Designing a minibinder against a bacterial DUF3024 domain-containing protein

The site on this bacterial DUF3024 domain-containing protein posed a problem of mixed chemistry: a phenylalanine lay on a helix crowded with lysine, arginine and glutamate. A binder had to cover nonpolar surface while giving the surrounding charges acceptable partners. All structures and binding outcomes here were computed from modelled interfaces, and none was measured.

The target sequence was: MALSEFERKRVEKVMEAFMERRRPPAHVRDRLDFVWRLEGQSVSLYEVRPLMDDASRIVENPVFKATFVRKSGRWKLYWQRADLKWHGYDPHPELASLEDVLQVVEKDEYACFFG

The starting binder, 78 residues long, was: MRIIYKGEVKGNNGDIAYLIVEQDQDDGDIDRYYSEVDGEKREISSDEALESLQELYMKAQNPEDRLMLEVLIEIATR

Co-folded model of the target and the binder:
């Protein structure tokens, strides 16, 4: 199920503002950048780096995934563990807004997102 | 129905009025706009709501509120 026009526009505004403050300066971006995606009802963020051994190859490392639940209006927060699977983020498994998700991820209290 | 925004605006005679914006919980889109004066709601058009949204945006102080109002204005201006 896809987000509505209102829901999508809200996600876009929130993530664009986040990216503006979070992306490194332009001269650093060939070594470290971030990209985000909206797929269905899920927003995800990836850290983008070239491989150490082969700068022509780019790796996207997951930072978080947040899935919107329309019935409640809330967001389920996930992170990727060493098994490369998405797991609920136990300290805050669900949050009231995407803005709250981003605050939790940026604080990264247990070094799960930026480790 | 879910109220996603409520904001105080100036009514026609200088009365205090509130703009209320509701989302349909089934399809997720903005469904209805109301003007509330003295606890009495009346449904208004998106054009009338736009005037109130613009007033609220010019007064908004916190960034999250401003982002929400930007979205609501974009929806109402179509």
């Amino acid at each position: 199920m896809a987000l509505s026009e209102f829901e999508r526009k809200r996600v876009e505004k929130v993530m664009e503002a986040f990216m503006e403050r979070r992306r490194p300066p332009a001269h650093v971006r060939d070594r470290l950048d971030f990209v985000w995606r909206l797929e269905g009802q899920s927003v995800s963020l990836y850290e983008v780096r070239p491989l150490m051994d082969d700068a022509s190859r780019i790796v996207e490392n997951p930072v978080f995934k947040a899935t919107f639940v329309r019935k409640s209006g809330r967001w389920k927060l996930y992170w990727q563990r060493a098994d490369l699977k998405w797991h609920g983020y136990d300290p805050h498994p669900e949050l009231a807004s995407l803005e709250d998700v981003l605050q939790v991820v940026e604080k990264d209290e247990y070094a799960c997102f930026f480790g | 129905m879910r109220i996603i925004y409520k904001g105080e605006v100036k009514g026609n005679n200088g009365d205090i009025a509130y703009l209320i914006v509701e989302q349909d919980q089934d399809d997720g889109d903005i469904d209805r706009y109301y003007s509330e004066v003295d606890g009495e709601k009346r449904e208004i058009s998106s054009d009338e709501a736009l005037e109130s949204l613009q007033e609220l945006y010019m007064k908004a102080q916190n960034p999250e509120d401003r982002l929400m109002l930007e979205v609501l204005i974009e929806i109402a201006t179509r």

The binder met the target mainly through its second helix, helped by two strands and a loop. Each candidate was made from the incumbent, the best design so far, and compared with it.

Leu72Ser gave a large predicted loss. Leu72, in the binder's second helix, had packed against target Phe6, and with serine no reliable binding arrangement emerged. A small hydroxyl side chain was probably a poor cover for an aromatic ring.

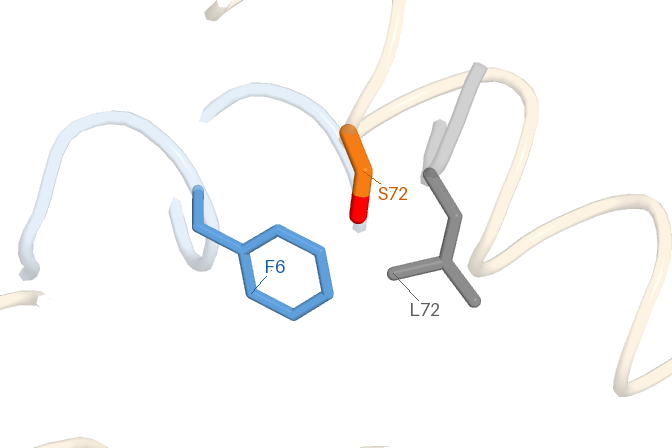
Leu72Ser is shown beside target Phe6, with the old side chain gray, the new one orange and target residues blue. Each close-up shows one of several predicted models, with close polar atoms joined by dashes; the description keeps to bonds found in a majority of the models.

Ile75Val, a turn further along, ranked far worse. Isoleucine had rested on target Glu5 and Lys9, whereas valine, one carbon smaller, touched Phe6 instead. The carbon stems of charged residues offer packing surface too, and valine may have been too short to reach them.

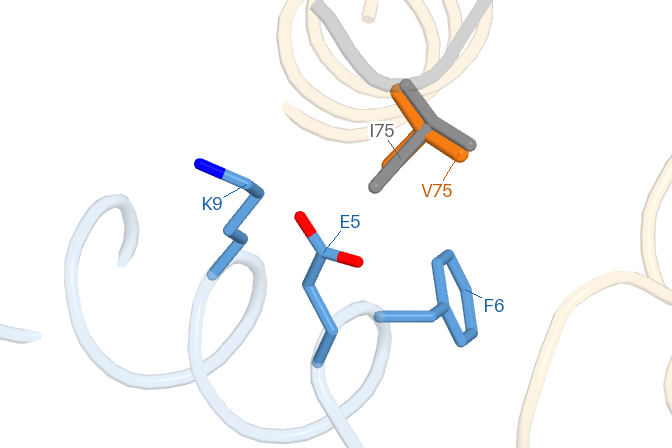
Ile75Val is shown with target Glu5, Phe6 and Lys9.

Together, Gln23Asn, Gly28Leu and Ile30Phe scored far below the incumbent. Gln23, on the binder's second strand, had touched target Phe6 and hydrogen-bonded to Glu7. In the following loop, Gly28 had bonded through its backbone to target Ser4, and Ile30 had leaned on Phe6. The complex became uncertain, perhaps through crowding, but no single substitution could be blamed.

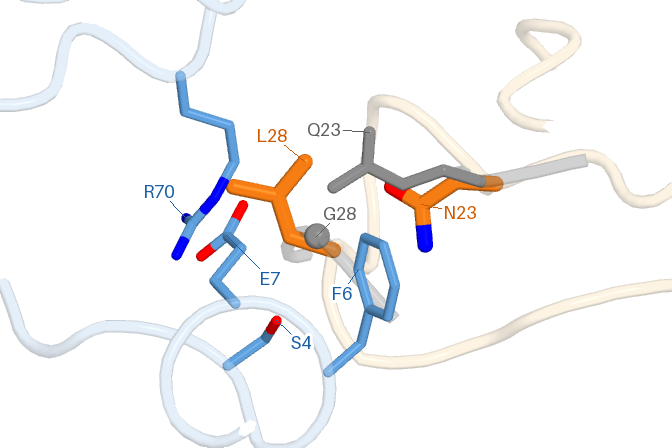
Gly28Leu and Gln23Asn are overlaid on the earlier pose, near target Ser4, Phe6, Glu7 and Arg70.

Predicted affinity decreased sharply with Arg2Leu, Leu67Asp and Val71Asp. Arg2, on the first strand, had hydrogen-bonded to the backbone of target Arg70 and Lys71. On the helix, Leu67 had only grazed target Lys13 and Ala17, while Val71 had nestled against Phe6, Lys9 and Lys13. No dependable placement remained, and the cost of burying a carboxylate beside the ring was one plausible cause.

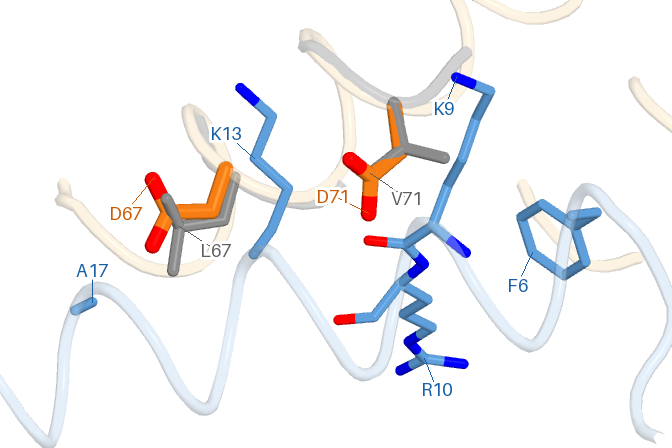
Val71Asp and Leu67Asp are overlaid on the earlier pose, near target Phe6, Lys9, Arg10, Lys13 and Ala17.

Gly28Glu alone was expected to hurt badly. The model could no longer place the binder with confidence. Glycine's bond to target Ser4 had required no side chain, so the trouble may have been added bulk, a charge near target Glu7, or a backbone shape that suited only glycine.

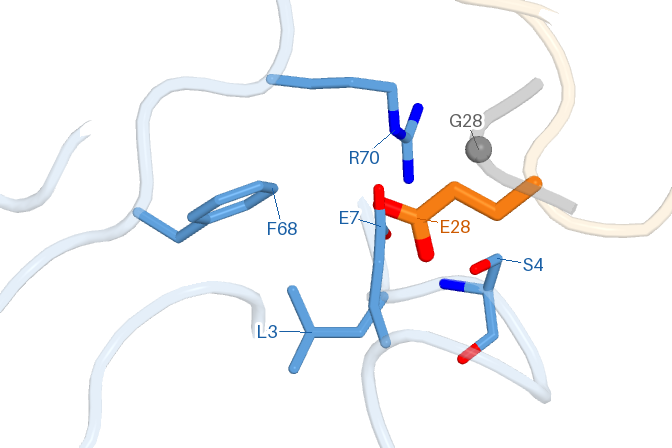
Gly28Glu is overlaid on the earlier pose, near target Leu3, Ser4, Glu7, Phe68 and Arg70.

Combining Gln25Asp, Gly28Glu and Val71Gly also produced a large predicted loss. Gln25, in the binder's loop, had just brushed target Arg70 and Lys71, and glycine removed the side chain that Val71 had set against Phe6. The binding arrangement was unresolved, but since Gly28Glu had done as much alone, little could be learned about its companions.

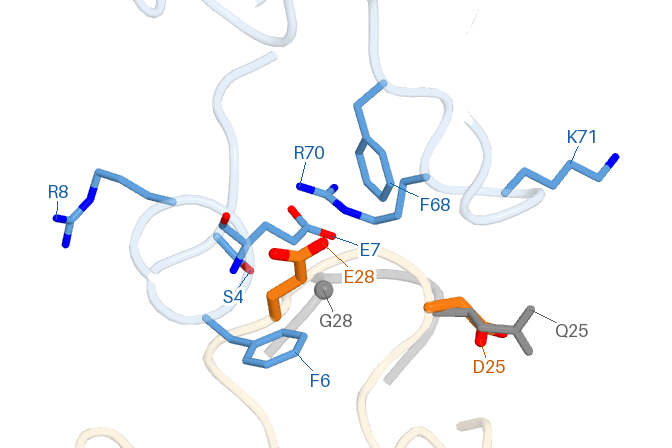
Gly28Glu and Gln25Asp are overlaid on the earlier pose, near target Ser4, Phe6, Glu7, Arg8, Phe68, Arg70 and Lys71.

Arg2Ser ranked far worse. Serine lacked the reach with which arginine had bonded to the backbone of target Arg70 and Lys71. With no trustworthy complex to inspect, it was unclear whether those bonds or the binder's own strand accounted for the loss.

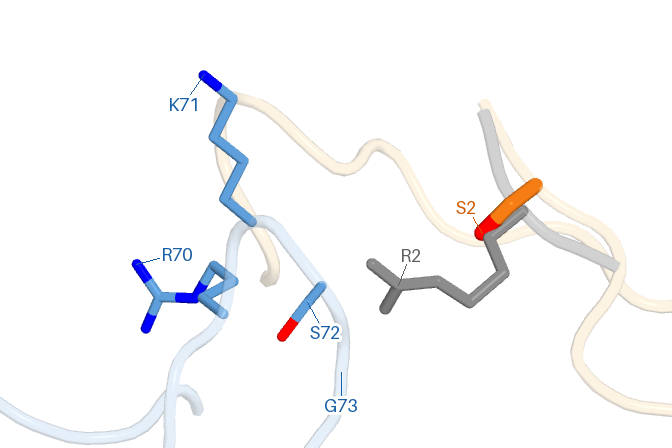
Arg2Ser is overlaid on the earlier pose, near target Arg70, Lys71, Ser72 and Gly73.

The helix substitutions Met68Glu, Glu70Ile and Val71Leu scored far below the incumbent. Met68 had lain against target Phe6 and Arg10, and binder Glu70 had formed a salt bridge with target Lys13. The candidate put charge at a packing position, removed it from a pairing position and enlarged Val71. Any of these could have left the interface as ill-defined as it was.

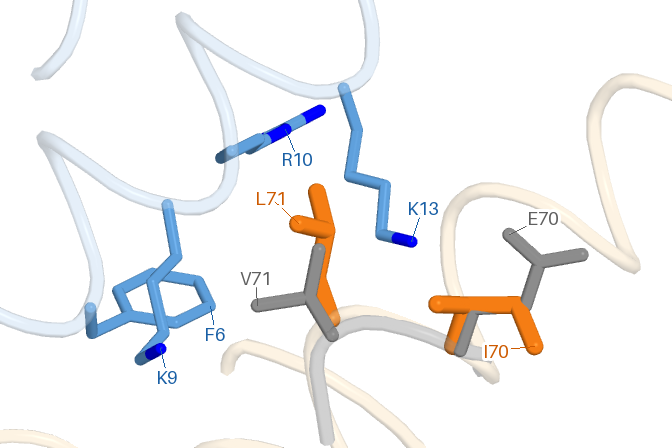
Glu70Ile and Val71Leu are overlaid on the earlier pose, near target Phe6, Lys9, Arg10 and Lys13.

With Glu64Lys, predicted affinity decreased steeply. Glu64, in the same helix, had packed against target Glu99, so lysine might have seemed the better partner, yet no convincing complex formed. Target Arg10 was also nearby and may have repelled the new positive charge.

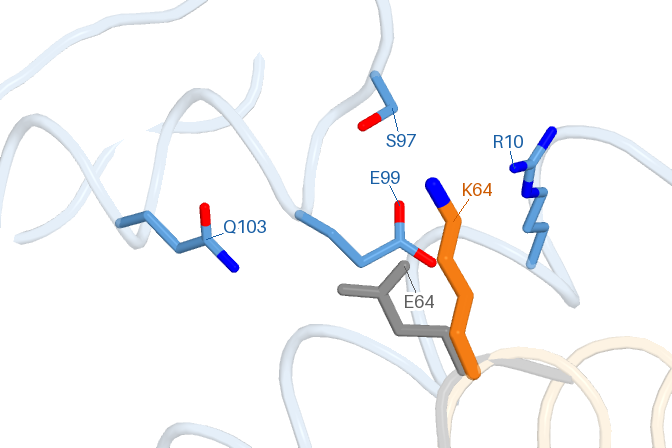
Glu64Lys is overlaid on the earlier pose, near target Arg10, Ser97, Glu99 and Gln103.

Arg2Leu, Glu70Asn and Glu74Lys together brought a large predicted loss. Besides giving up the bonding group of Arg2, they removed the helix acids that had paired with target Lys13 and, for Glu74, with Lys9 too. The binder's position became doubtful. Lysine facing lysines was a likely liability, though it was not tested alone.

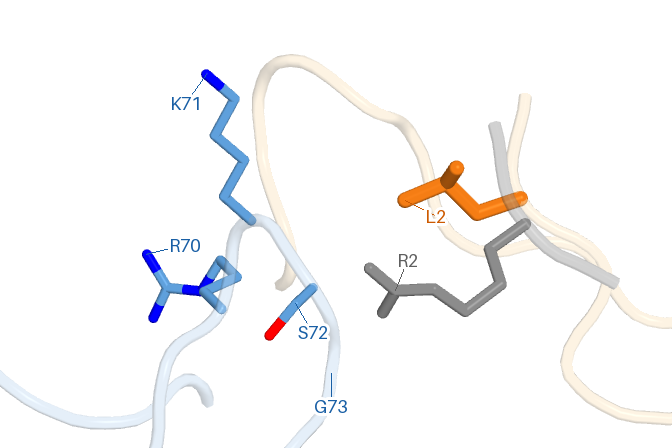
Arg2Leu is overlaid on the earlier pose, near target Arg70, Lys71, Ser72 and Gly73.

The candidate carrying Arg2Thr, Asp31Ile and Met68Ile ranked better and became the incumbent. Ile68 kept methionine's contacts with target Phe6 and Arg10. Thr2 made no lasting target contact, and position 31, on the third strand, made none before or after. Elsewhere, binder Gln23 left Phe6 and gained a hydrogen bond to target Ser4, Asp29 settled against Ser4, and Glu64 formed a salt bridge with Arg10. The backbone bonds from binder Asp26 to target Arg70 and from Gly28 to Ser4 disappeared.

The bonds made by Arg2 were therefore dispensable in this combination. Threonine and isoleucine branch at the beta carbon and suit strands, so they may have steadied the binder's sheet, but no substitution could be credited individually.

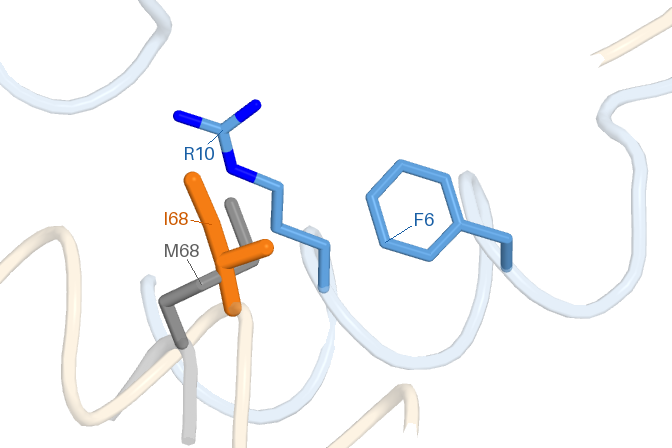
Met68Ile is shown with target Phe6 and Arg10.

Leu67Thr gave a predicted gain and was carried forward. In the incumbent, Leu67 had packed against target Arg10, Lys13 and Val14; threonine kept only Lys13, and binder Glu64 now lay near the like-charged target Asp100. These contacts did not explain the gain, although a compact, partly polar residue may have fitted this charged edge more easily.

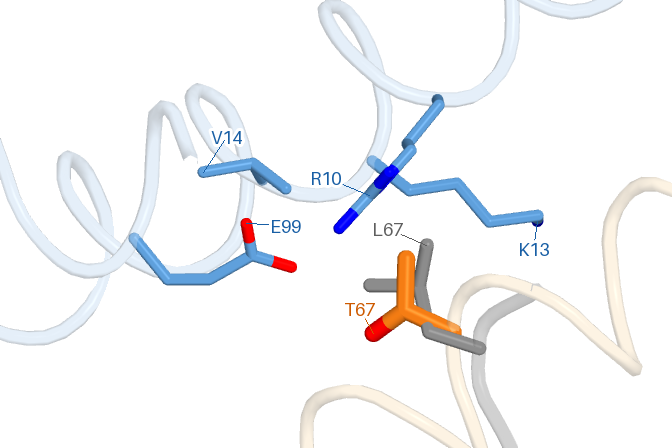
Leu67Thr is shown with target Arg10, Lys13, Val14 and Glu99.

Thr67Phe scored far below the new incumbent. The ring rested on target Arg10 instead of Lys13, and binder Glu64 moved away from target Glu99 and Asp100. A new salt bridge from binder Asp26 to target Lys71 did not compensate. The added bulk seemed to have shifted the helix.

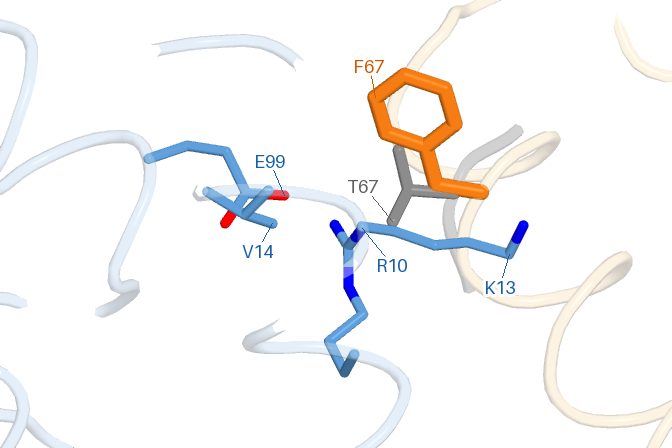
Thr67Phe is shown with target Arg10, Lys13, Val14 and Glu99.

Gln23Asn, now on its own, ranked worse. Glutamine had hydrogen-bonded to target Ser4 and Glu7, whereas asparagine scarcely reached Ser4. Binder Asp29 also lost its packing on Ser4, and the salt bridges from Glu70 to target Lys13 and from Glu74 to target Lys9 broke. Shortening the amide by one methylene apparently disturbed the wider fit.

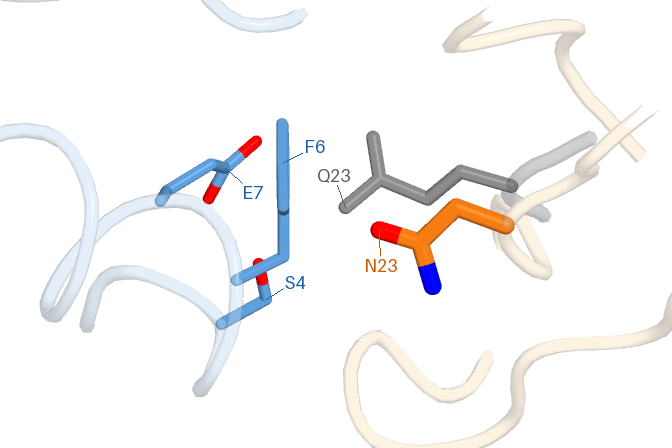
Gln23Asn is shown with target Ser4, Phe6 and Glu7.

Thr67Trp was expected to hurt severely. Where threonine had sat against target Lys13, the indole left no credible bound model. Taken with leucine and phenylalanine, this suggested limited room at position 67.

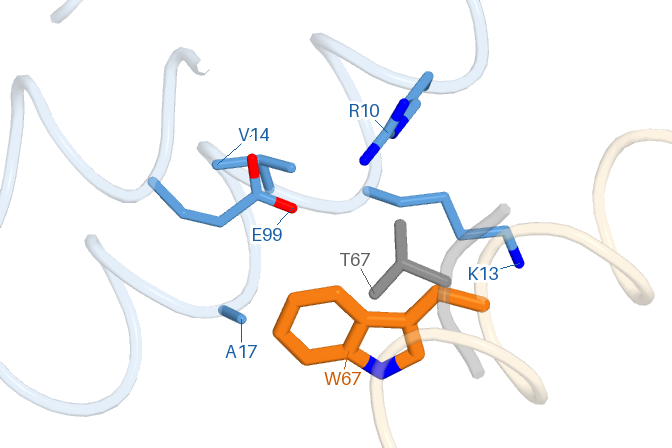
Thr67Trp is overlaid on the earlier pose, near target Arg10, Lys13, Val14, Ala17 and Glu99.

Ile75Leu left predicted affinity essentially unchanged, and the incumbent stayed. Ile75 by then packed against target Glu5 and Phe6; leucine kept both and added Lys9. Unlike valine earlier, both isomers reached Glu5, suggesting that size mattered more than branching.

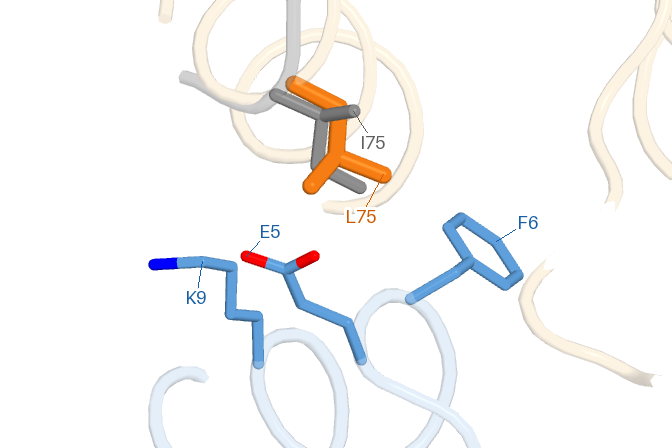
Ile75Leu is shown with target Glu5, Phe6 and Lys9.

Val71Gly alone ranked far worse. Valine had fitted among target Phe6, Lys9, Arg10 and Lys13, and without it the model found no secure placement. Glycine probably left a hollow at the centre of the interface and may also have loosened the helix.

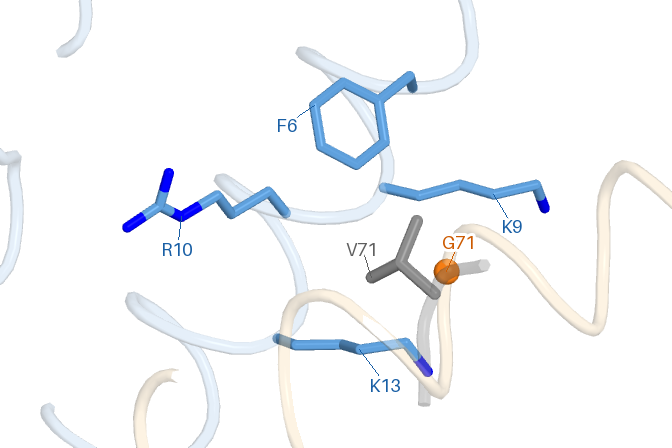
Val71Gly is overlaid on the earlier pose, near target Phe6, Lys9, Arg10 and Lys13.

The best design carried Arg2Thr, Asp31Ile, Leu67Thr and Met68Ile. It ranked far better than the start, and its interface was predicted with confidence.

Its sequence was: MTIIYKGEVKGNNGDIAYLIVEQDQDDGDIIRYYSEVDGEKREISSDEALESLQELYMKAQNPEDRTILEVLIEIATR

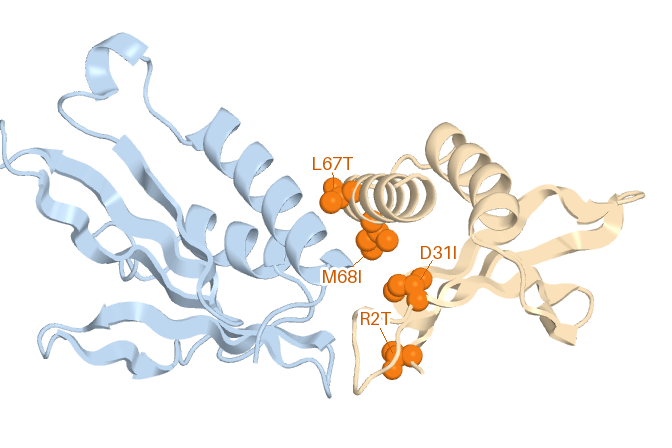
The final complex is shown with the target pale blue, the binder pale orange and the side chains that differ from the start as orange spheres.

Overall, the predictions favored a nonpolar cover for target Phe6, supplied by binder Ile4, Ile68, Val71, Leu72 and Ile75, with leucine equally acceptable at 75. Around it they favored charge pairing: binder Glu64 with target Arg10, Glu70 with Lys13, Glu74 with Lys9 and Lys13, and Arg78 with Glu5. Of these, only Glu64 was changed in isolation, and Ile4 was never varied. They also preferred a glutamine at binder position 23, long enough to reach target Ser4 and Glu7, and a compact threonine at 67. The changes to avoid, by these predictions, were shrinking binder positions 71, 72 or 75, placing an aromatic ring at 67, reversing the charge at 64, replacing Gly28 with glutamate, and replacing Arg2 with serine alone.